# Editing a nanobody against an ArsC family protein

The surface covered by this nanobody combined a helix carrying exposed hydrophobic and acidic side chains with neighboring loops and a scattering of basic residues. It belonged to an ArsC family protein from Pseudomonadota. Nothing was tested at the bench: all structures and effects on binding were computed.

Target sequence: MFKLYGIKNCNTVKKSVDWLHSKKIDFEFMDVKKVSLDVVLLKQWVNDLPDGYSWETLVNRSGTTWRKLDDEQKKQADTQSGSFNLIIEKPSIMKRPVITKENHILTIGFNELIFSERLL

Starting nanobody: QVQLVESGGGLVQAGGSLRLSCAASGRSFSDYHMGWFRQAPGKERDIVAAILKGSGSTYYADSVKGRFTISRDNAKNTVYLQMNSLKPEDTAVYYCNANRLSKNDDENTNSWGQGTQVTVSS

Predicted structure:
Amino acid sequence: MFKLYGIKNCNTVKKSVDWLHSKKIDFEFMDVKKVSLDVVLLKQWVNDLPDGYSWETLVNRSGTTWRKLDDEQKKQADTQSGSFNLIIEKPSIMKRPVITKENHILTIGFNELIFSERLL
Amino acid sequence: QVQLVESGGGLVQAGGSLRLSCAASGRSFSDYHMGWFRQAPGKERDIVAAILKGSGSTYYADSVKGRFTISRDNAKNTVYLQMNSLKPEDTAVYYCNANRLSKNDDENTNSWGQGTQVTVSS
Repeated sequence: MFKLYGIKNCNTVKKSVDWLHSKKIDFEFMDVKKVSLDVVLLKQWVNDLPDGYSWETLVNRSGTTWRKLDDEQKKQADTQSGSFNLIIEKPSIMKRPVITKENHILTIGFNELIFSERLL
Repeated sequence: QVQLVESGGGLVQAGGSLRLSCAASGRSFSDYHMGWFRQAPGKERDIVAAILKGSGSTYYADSVKGRFTISRDNAKNTVYLQMNSLKPEDTAVYYCNANRLSKNDDENTNSWGQGTQVTVSS
């Protein structure tokens, strides 16, 4: 069973949900503003990432939440532990969606080619 | 951004072969996942094949497995689709797609070619 971690009313999440529905793929939606992410889960996620991803991939450095951070907060994202704390405190800073199977990340963000290769 | 131009389409009899090419211009071709999509008359555009950056892992739709081969040449900034044992149901406009996940963006960078017609007659 796939789990899709995201925020409602997010364009990339909507694109991803629409794609999954069009392929008749079952998934559970995990609203990151309601489901508390913790360090244990985040460490498990980054421990076995697919090719092309790293722990840095989880932090969105181009969105509104990032732009509103002060310099000290942005410096937290220079380390894995700081990034996890930032994601836990401000979930909207995490790239979305994150799609998992059995608590392992398969995809980060919407990419139809990667979705096809990893989810079909 | 990357710009894409497809070529190699045409009319072919069932059982025949065609090789599509997609020439990319712009920077950082090797950073892109590449794919081929097709759109038949009256149908939605759908994926045919993909080849991921780095590892070169490939995906094929069930309808083309064993008949089509996607490959890429990063030195020539080109992706190919070799189409063998063509069937009339392969008739479609074929589109090249380039996509990458940016570390700094919420959305991936996504580029499409203008398409090339493939027609398979029975």

Residues are numbered sequentially along each chain, not by an antibody scheme. At the start, binder His33, Phe37, Ala50, Leu52 and Asn99 gathered around target Leu113, while binder Tyr59 lay farther along that helix. The third binding loop, CDR3, reached toward target Lys15, Ser62 and Arg96. Each variant was made from, and compared with, the best design so far, called the template.

## Tyr59 to Lys

Changing binder Tyr59 to Lys brought a large predicted loss. This CDR2 tyrosine had rested against target Ser116, Glu117 and Leu120, and the variant could not be placed reliably on the target. Lysine might have paired with the glutamate, but a flexible, charged chain was apparently a poor substitute for a broad ring.

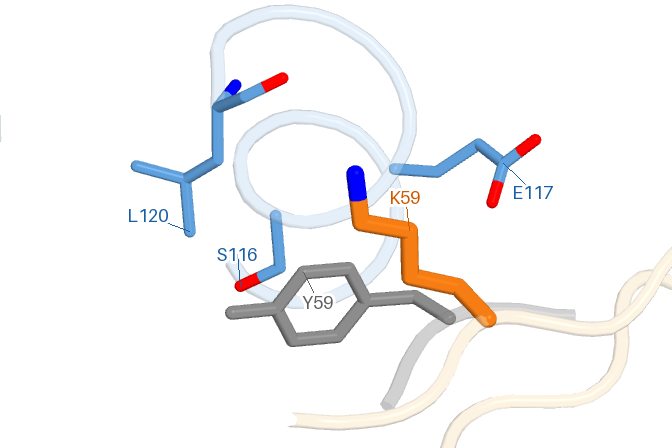
Binder Tyr59 to Lys beside target Ser116, Glu117 and Leu120, with the old side chain gray, the new one orange and target residues blue. These views use one predicted model apiece and draw its polar contacts as dashes; the text goes by what most predictions agree on, which may be fewer bonds.

## Ser102 to Glu and Asn108 to Pro

Together, Ser102 to Glu and Asn108 to Pro in CDR3 gave a predicted gain and became part of the template. Binder Ser102 had grazed target Lys95, whereas Glu102 found no lasting partner. Binder Asn108 had hydrogen-bonded to the backbone of target Phe110 and leaned on Asn111; proline only brushed them. The salt bridge from binder Asp106 to target Arg96 also disappeared, so the contacts did not explain the gain. Proline may have stiffened the loop, but neither edit was tested alone.

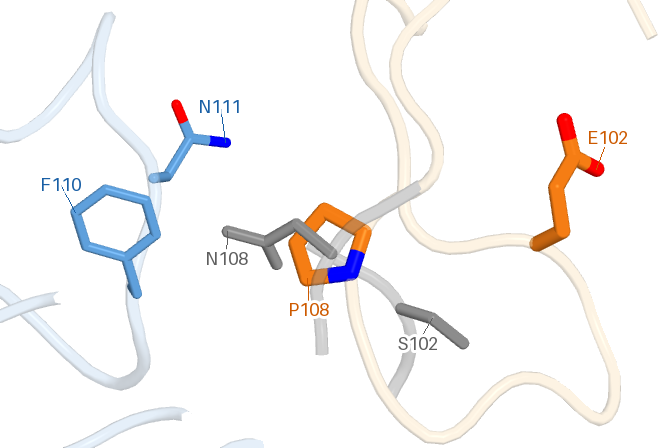
Binder Asn108 to Pro and Ser102 to Glu, with target Phe110 and Asn111.

## Gly35 to Pro and Gly54 to Gln

A large predicted loss followed Gly35 to Pro in CDR1 and Gly54 to Gln in CDR2. Binder Gly35 had lightly touched target Leu113, Gly54 had no stable contact, and the variant yielded no trustworthy pose. Proline could have distorted the backbone beside the leucine, although the glutamine could not be cleared of blame.

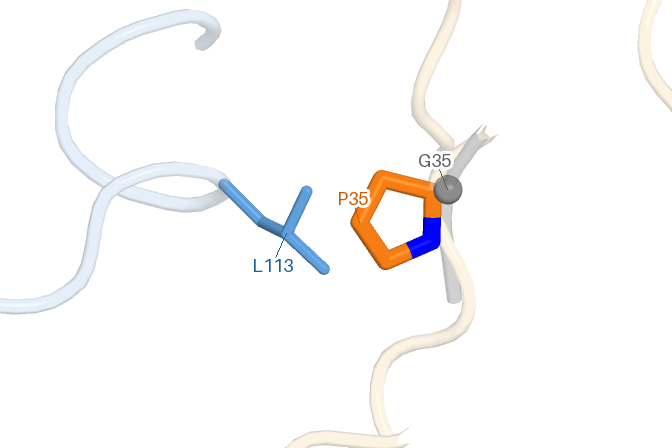
Binder Gly35 to Pro near target Leu113, with the variant overlaid on the template's pose.

## Gly54 to Asn and Pro108 to Glu

The variant with Gly54 to Asn and Pro108 to Glu showed a predicted loss. Binder Asn54 newly skimmed target Asp51 and Gly52. Where proline had made glancing contact, binder Glu108 pressed against target Phe110 and hydrogen-bonded to the Glu112 backbone. However, binder Glu107 lost its salt bridge to target Lys15, which may have outweighed these additions.

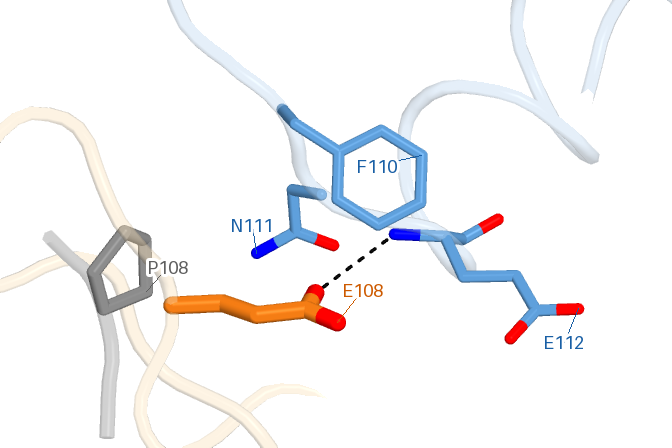
Binder Pro108 to Glu beside target Phe110, Asn111 and Glu112.

## Asn99 to Glu

Asn99 to Glu, in CDR3, produced a predicted loss. The asparagine had hydrogen-bonded to target Asn111 and lain against Leu113. Glutamate touched both but bonded instead to the backbone of target Glu112 and Leu113. The longer side chain may have fitted less well, and burying a charge beside an acidic residue is usually costly.

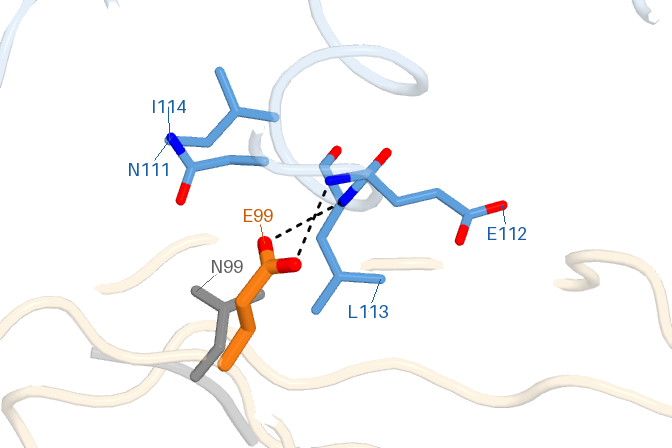
Binder Asn99 to Glu among target Asn111, Glu112, Leu113 and Ile114.

## Tyr59 to Leu

With Tyr59 to Leu, the predicted loss was large. The ring had covered target Ser116, Glu117 and Leu120, and no dependable pose emerged without it. Hydrophobicity alone seemed insufficient here, perhaps because leucine lacks tyrosine's reach and flat face.

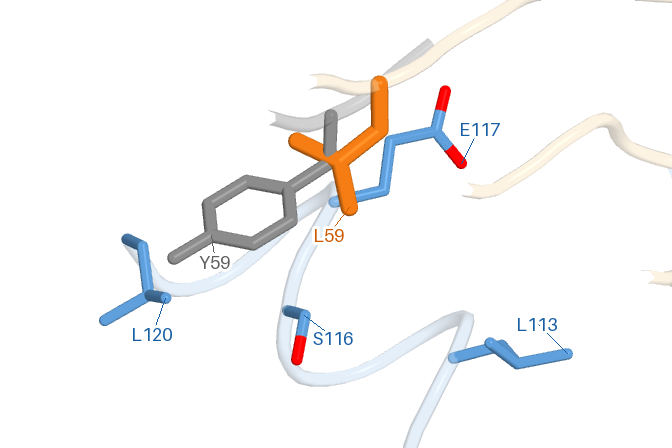
Binder Tyr59 to Leu with target Leu113, Ser116, Glu117 and Leu120.

## Gly35 to Tyr and Glu107 to Phe

Combining Gly35 to Tyr with Glu107 to Phe caused a large predicted loss and left the binding pose uncertain. Phenylalanine could not reproduce the CDR3 glutamate's salt bridge to target Lys15, and tyrosine added bulk where glycine had just reached target Leu113. Either change could have been responsible.

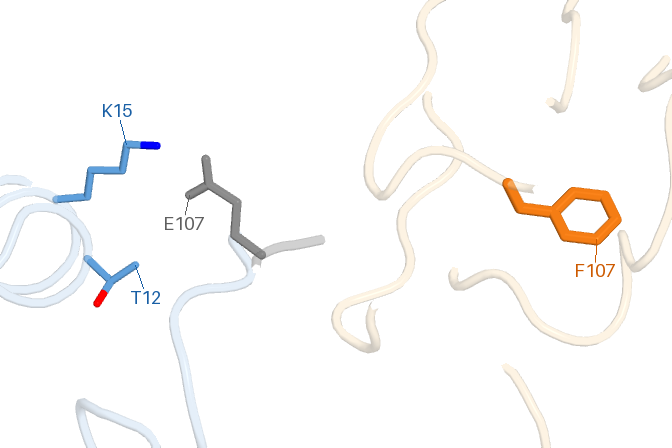
Binder Glu107 to Phe near target Thr12 and Lys15, with the variant overlaid on the template's pose.

## Tyr59 to Ser and Asn99 to Tyr

Tyr59 to Ser with Asn99 to Tyr led to a large predicted loss. Binder Ser59 still met target Glu117 but no longer Ser116 or Leu120, while binder Tyr99 lay against target Asn111 and Ile114 without the former hydrogen bond. The nanobody shifted: its Ile47 reached target Leu113 and its Ser57 bonded to Glu117, but its His33 and Leu52 left Leu113, and Leu52 also left Ile114. The paired edits appeared to unseat the hydrophobic center of the interface.

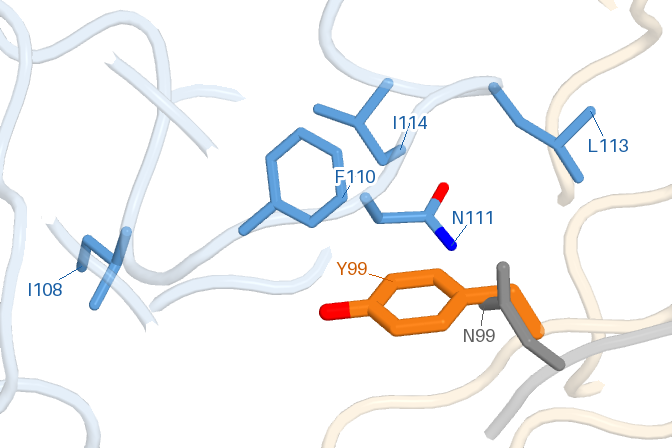
Binder Asn99 to Tyr among target Ile108, Phe110, Asn111, Leu113 and Ile114.

## Leu101 to Gln

A predicted gain came from Leu101 to Gln in CDR3, and this variant became the template. Leucine had grazed target Lys95; glutamine instead brushed Phe110 and Asn111. Binder Glu107 also acquired a hydrogen bond to target Thr12. The benefit may have been indirect, with a polar side chain letting the loop settle more favorably.

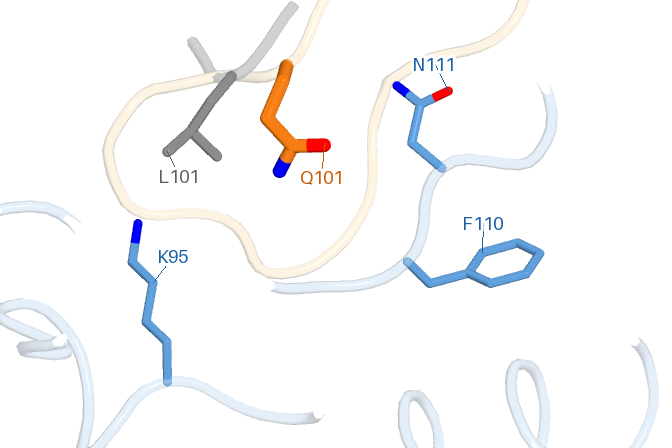
Binder Leu101 to Gln near target Lys95, Phe110 and Asn111.

## Tyr59 to Leu on the Gln101 template

Repeated on the updated template, Tyr59 to Leu again gave a large predicted loss. This time a pose was available, with leucine reaching target Ser116 and Glu117 but not Leu120. Binder Ser57 traded packing against Glu117 for a hydrogen bond, and binder Ala50 and Leu52 came away from target Leu113. This suggested that the ring helped seat the rest of CDR2.

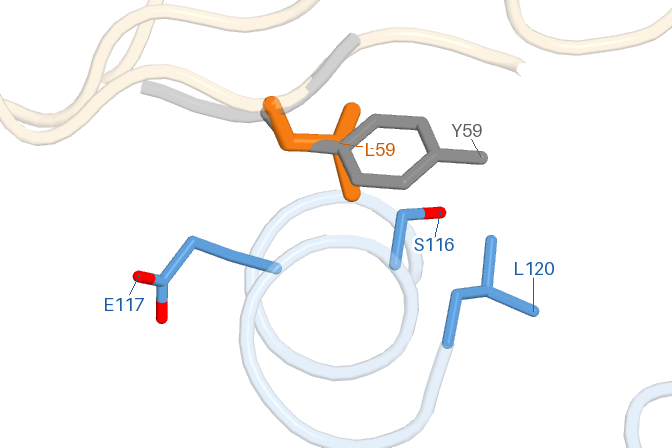
Binder Tyr59 to Leu beside target Ser116, Glu117 and Leu120.

## Leu52 to Pro

The CDR2 edit Leu52 to Pro resulted in a large predicted loss. Leucine had nestled against target Leu113 and Glu117, and the variant had no convincing placement. Proline offers less hydrophobic reach and removes a backbone hydrogen-bond donor, so both packing and local structure may have suffered.

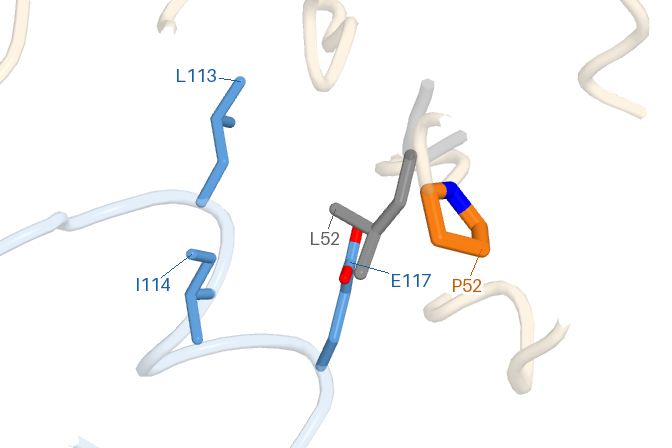
Binder Leu52 to Pro with target Leu113, Ile114 and Glu117.

## Tyr59 to Phe and Glu107 to Lys

Pairing Tyr59 to Phe with Glu107 to Lys yielded a predicted loss. Phenylalanine preserved the contacts with target Ser116, Glu117 and Leu120. Lysine held no steady contact, giving up the glutamate's hydrogen bond to target Thr12 and salt bridge to Lys15, and binder Pro108 slipped off target Asn111. Charge reversal beside a target lysine was the likelier cause, though the missing tyrosine hydroxyl was not tested separately.

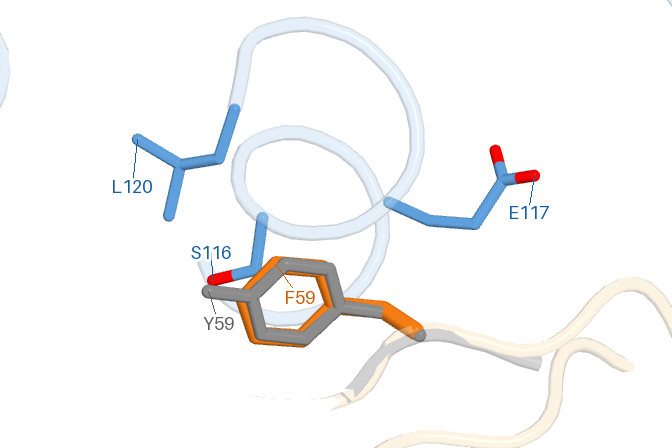
Binder Tyr59 to Phe beside target Ser116, Glu117 and Leu120.

## His33 to Trp

For His33 to Trp in CDR1, the outcome was a large predicted loss. Histidine had fitted against target Leu113 and Ile114, whereas the variant could not be positioned with confidence. Tryptophan's fused rings were probably too bulky for that space.

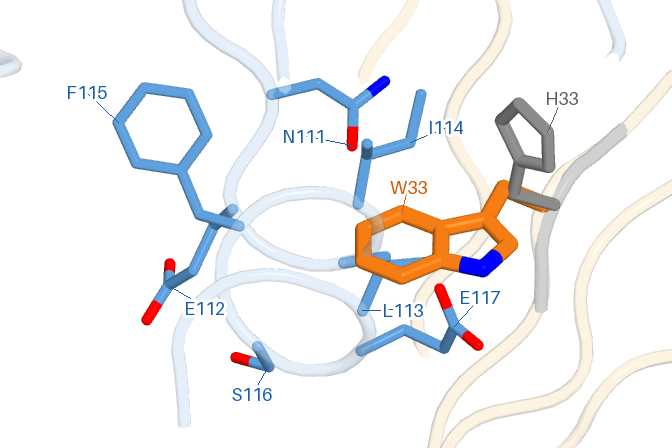
Binder His33 to Trp along target Asn111 through Glu117, with the variant overlaid on the template's pose.

## Lys53 to Ala and Asp105 to Ser

Lys53 to Ala in CDR2 and Asp105 to Ser in CDR3 delivered a predicted gain, and both were carried forward. Binder Lys53 had lacked a stable partner, while alanine just reached target Asp51. Binder Ser105 kept the aspartate's faint contact with target Lys95 and added another with Ser62. Binder Asn99 stopped packing against target Leu113. These small changes offered no clear explanation and singled out neither edit.

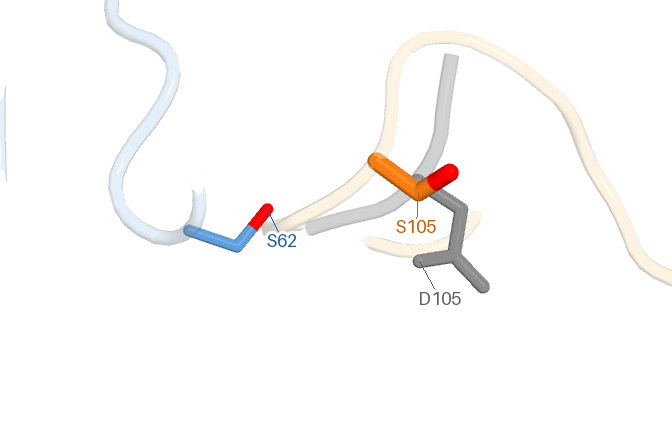
Binder Asp105 to Ser near target Ser62.

## Asp106 to Met

Changing Asp106 to Met in CDR3 brought a predicted gain and set a new template. Like aspartate, methionine lay against target Thr12 and kept a main-chain hydrogen bond with the Phe110 backbone. It also extended onto target Lys95 and Arg96. Lysine and arginine have hydrocarbon stems beneath their charged tips, which plausibly suited a long, flexible, nonpolar partner.

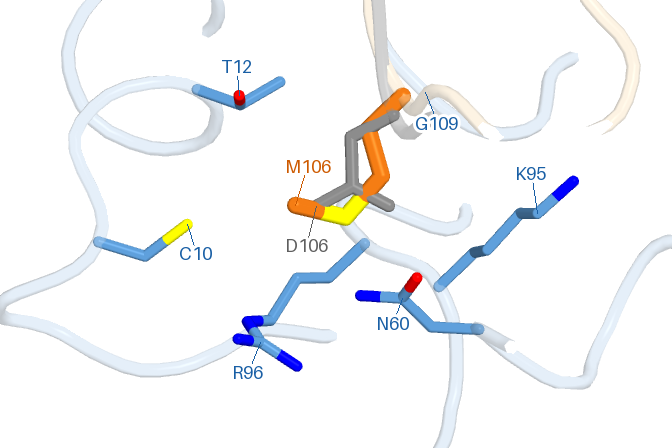
Binder Asp106 to Met among target Cys10, Thr12, Asn60, Lys95, Arg96 and Gly109.

## Asn99 to Gln and Met106 to Ser

A predicted loss accompanied Asn99 to Gln with Met106 to Ser. Glutamine rested on target Asn111 and Leu113 but exchanged the hydrogen bond to Asn111 for one to the Glu112 backbone, much as glutamate had. Serine kept the contacts with target Thr12 and Phe110 and bonded to the Arg96 backbone, but lost methionine's packing against Lys95 and Arg96. Either exchange could have hurt, even though binder Asp46 no longer sat close to the like-charged target Glu112.

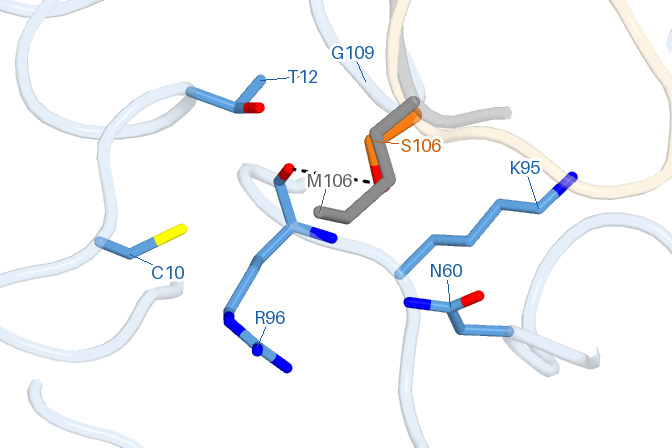
Binder Met106 to Ser among target Cys10, Thr12, Asn60, Lys95, Arg96 and Gly109.

## His33 to Phe

His33 to Phe registered a predicted loss. Phenylalanine retained histidine's contacts with target Leu113 and Ile114, but binder Leu52 lost touch with Ile114. Taken with the tryptophan result, this suggested that larger rings increasingly crowded the site.

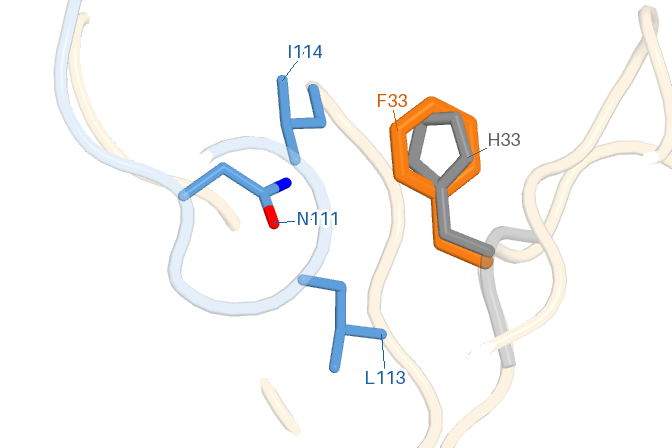
Binder His33 to Phe beside target Asn111, Leu113 and Ile114.

## The final design and what the target wants

The best design was the Asp106 to Met variant, which also carried Lys53 to Ala, Leu101 to Gln, Ser102 to Glu, Asp105 to Ser and Asn108 to Pro. It showed a large predicted gain over the start, with a confidently modelled interface.

Final nanobody: QVQLVESGGGLVQAGGSLRLSCAASGRSFSDYHMGWFRQAPGKERDIVAAILAGSGSTYYADSVKGRFTISRDNAKNTVYLQMNSLKPEDTAVYYCNANRQEKNSMEPTNSWGQGTQVTVSS

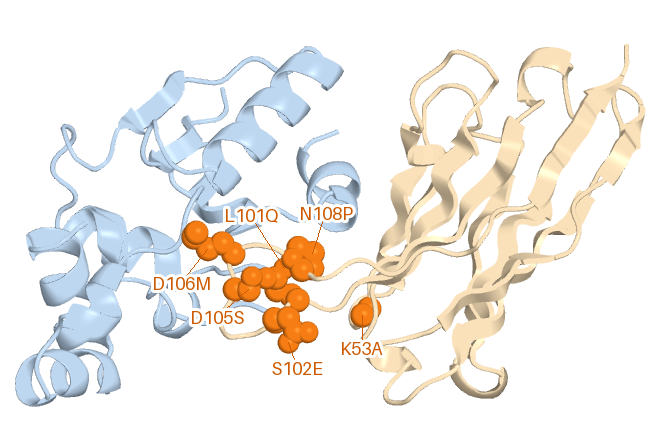
The final complex, with the target pale blue, the binder pale orange and side chains that differ from the start as orange spheres.

The predictions favored a close fit around target Leu113 and Ile114, supplied by binder His33, Phe37, Ala50 and Leu52, although Phe37 and Ala50 were never varied. They preferred compact histidine at binder position 33, leucine at 52, and an aromatic ring at 59 reaching target Leu120, with tyrosine the best supported. At binder position 99, they favored a short, neutral asparagine bonded to target Asn111.

Farther along CDR3, they favored methionine at 106 against target Lys95 and Arg96, glutamate at 107 facing target Thr12 and Lys15, and glutamine over leucine at 101. The changes to avoid in the binder were larger rings at 33, proline at 52, nonaromatic residues at 59 and longer side chains at 99. Replacing binder Gly35 or Glu107 also looked unfavorable, though that evidence came only from paired edits.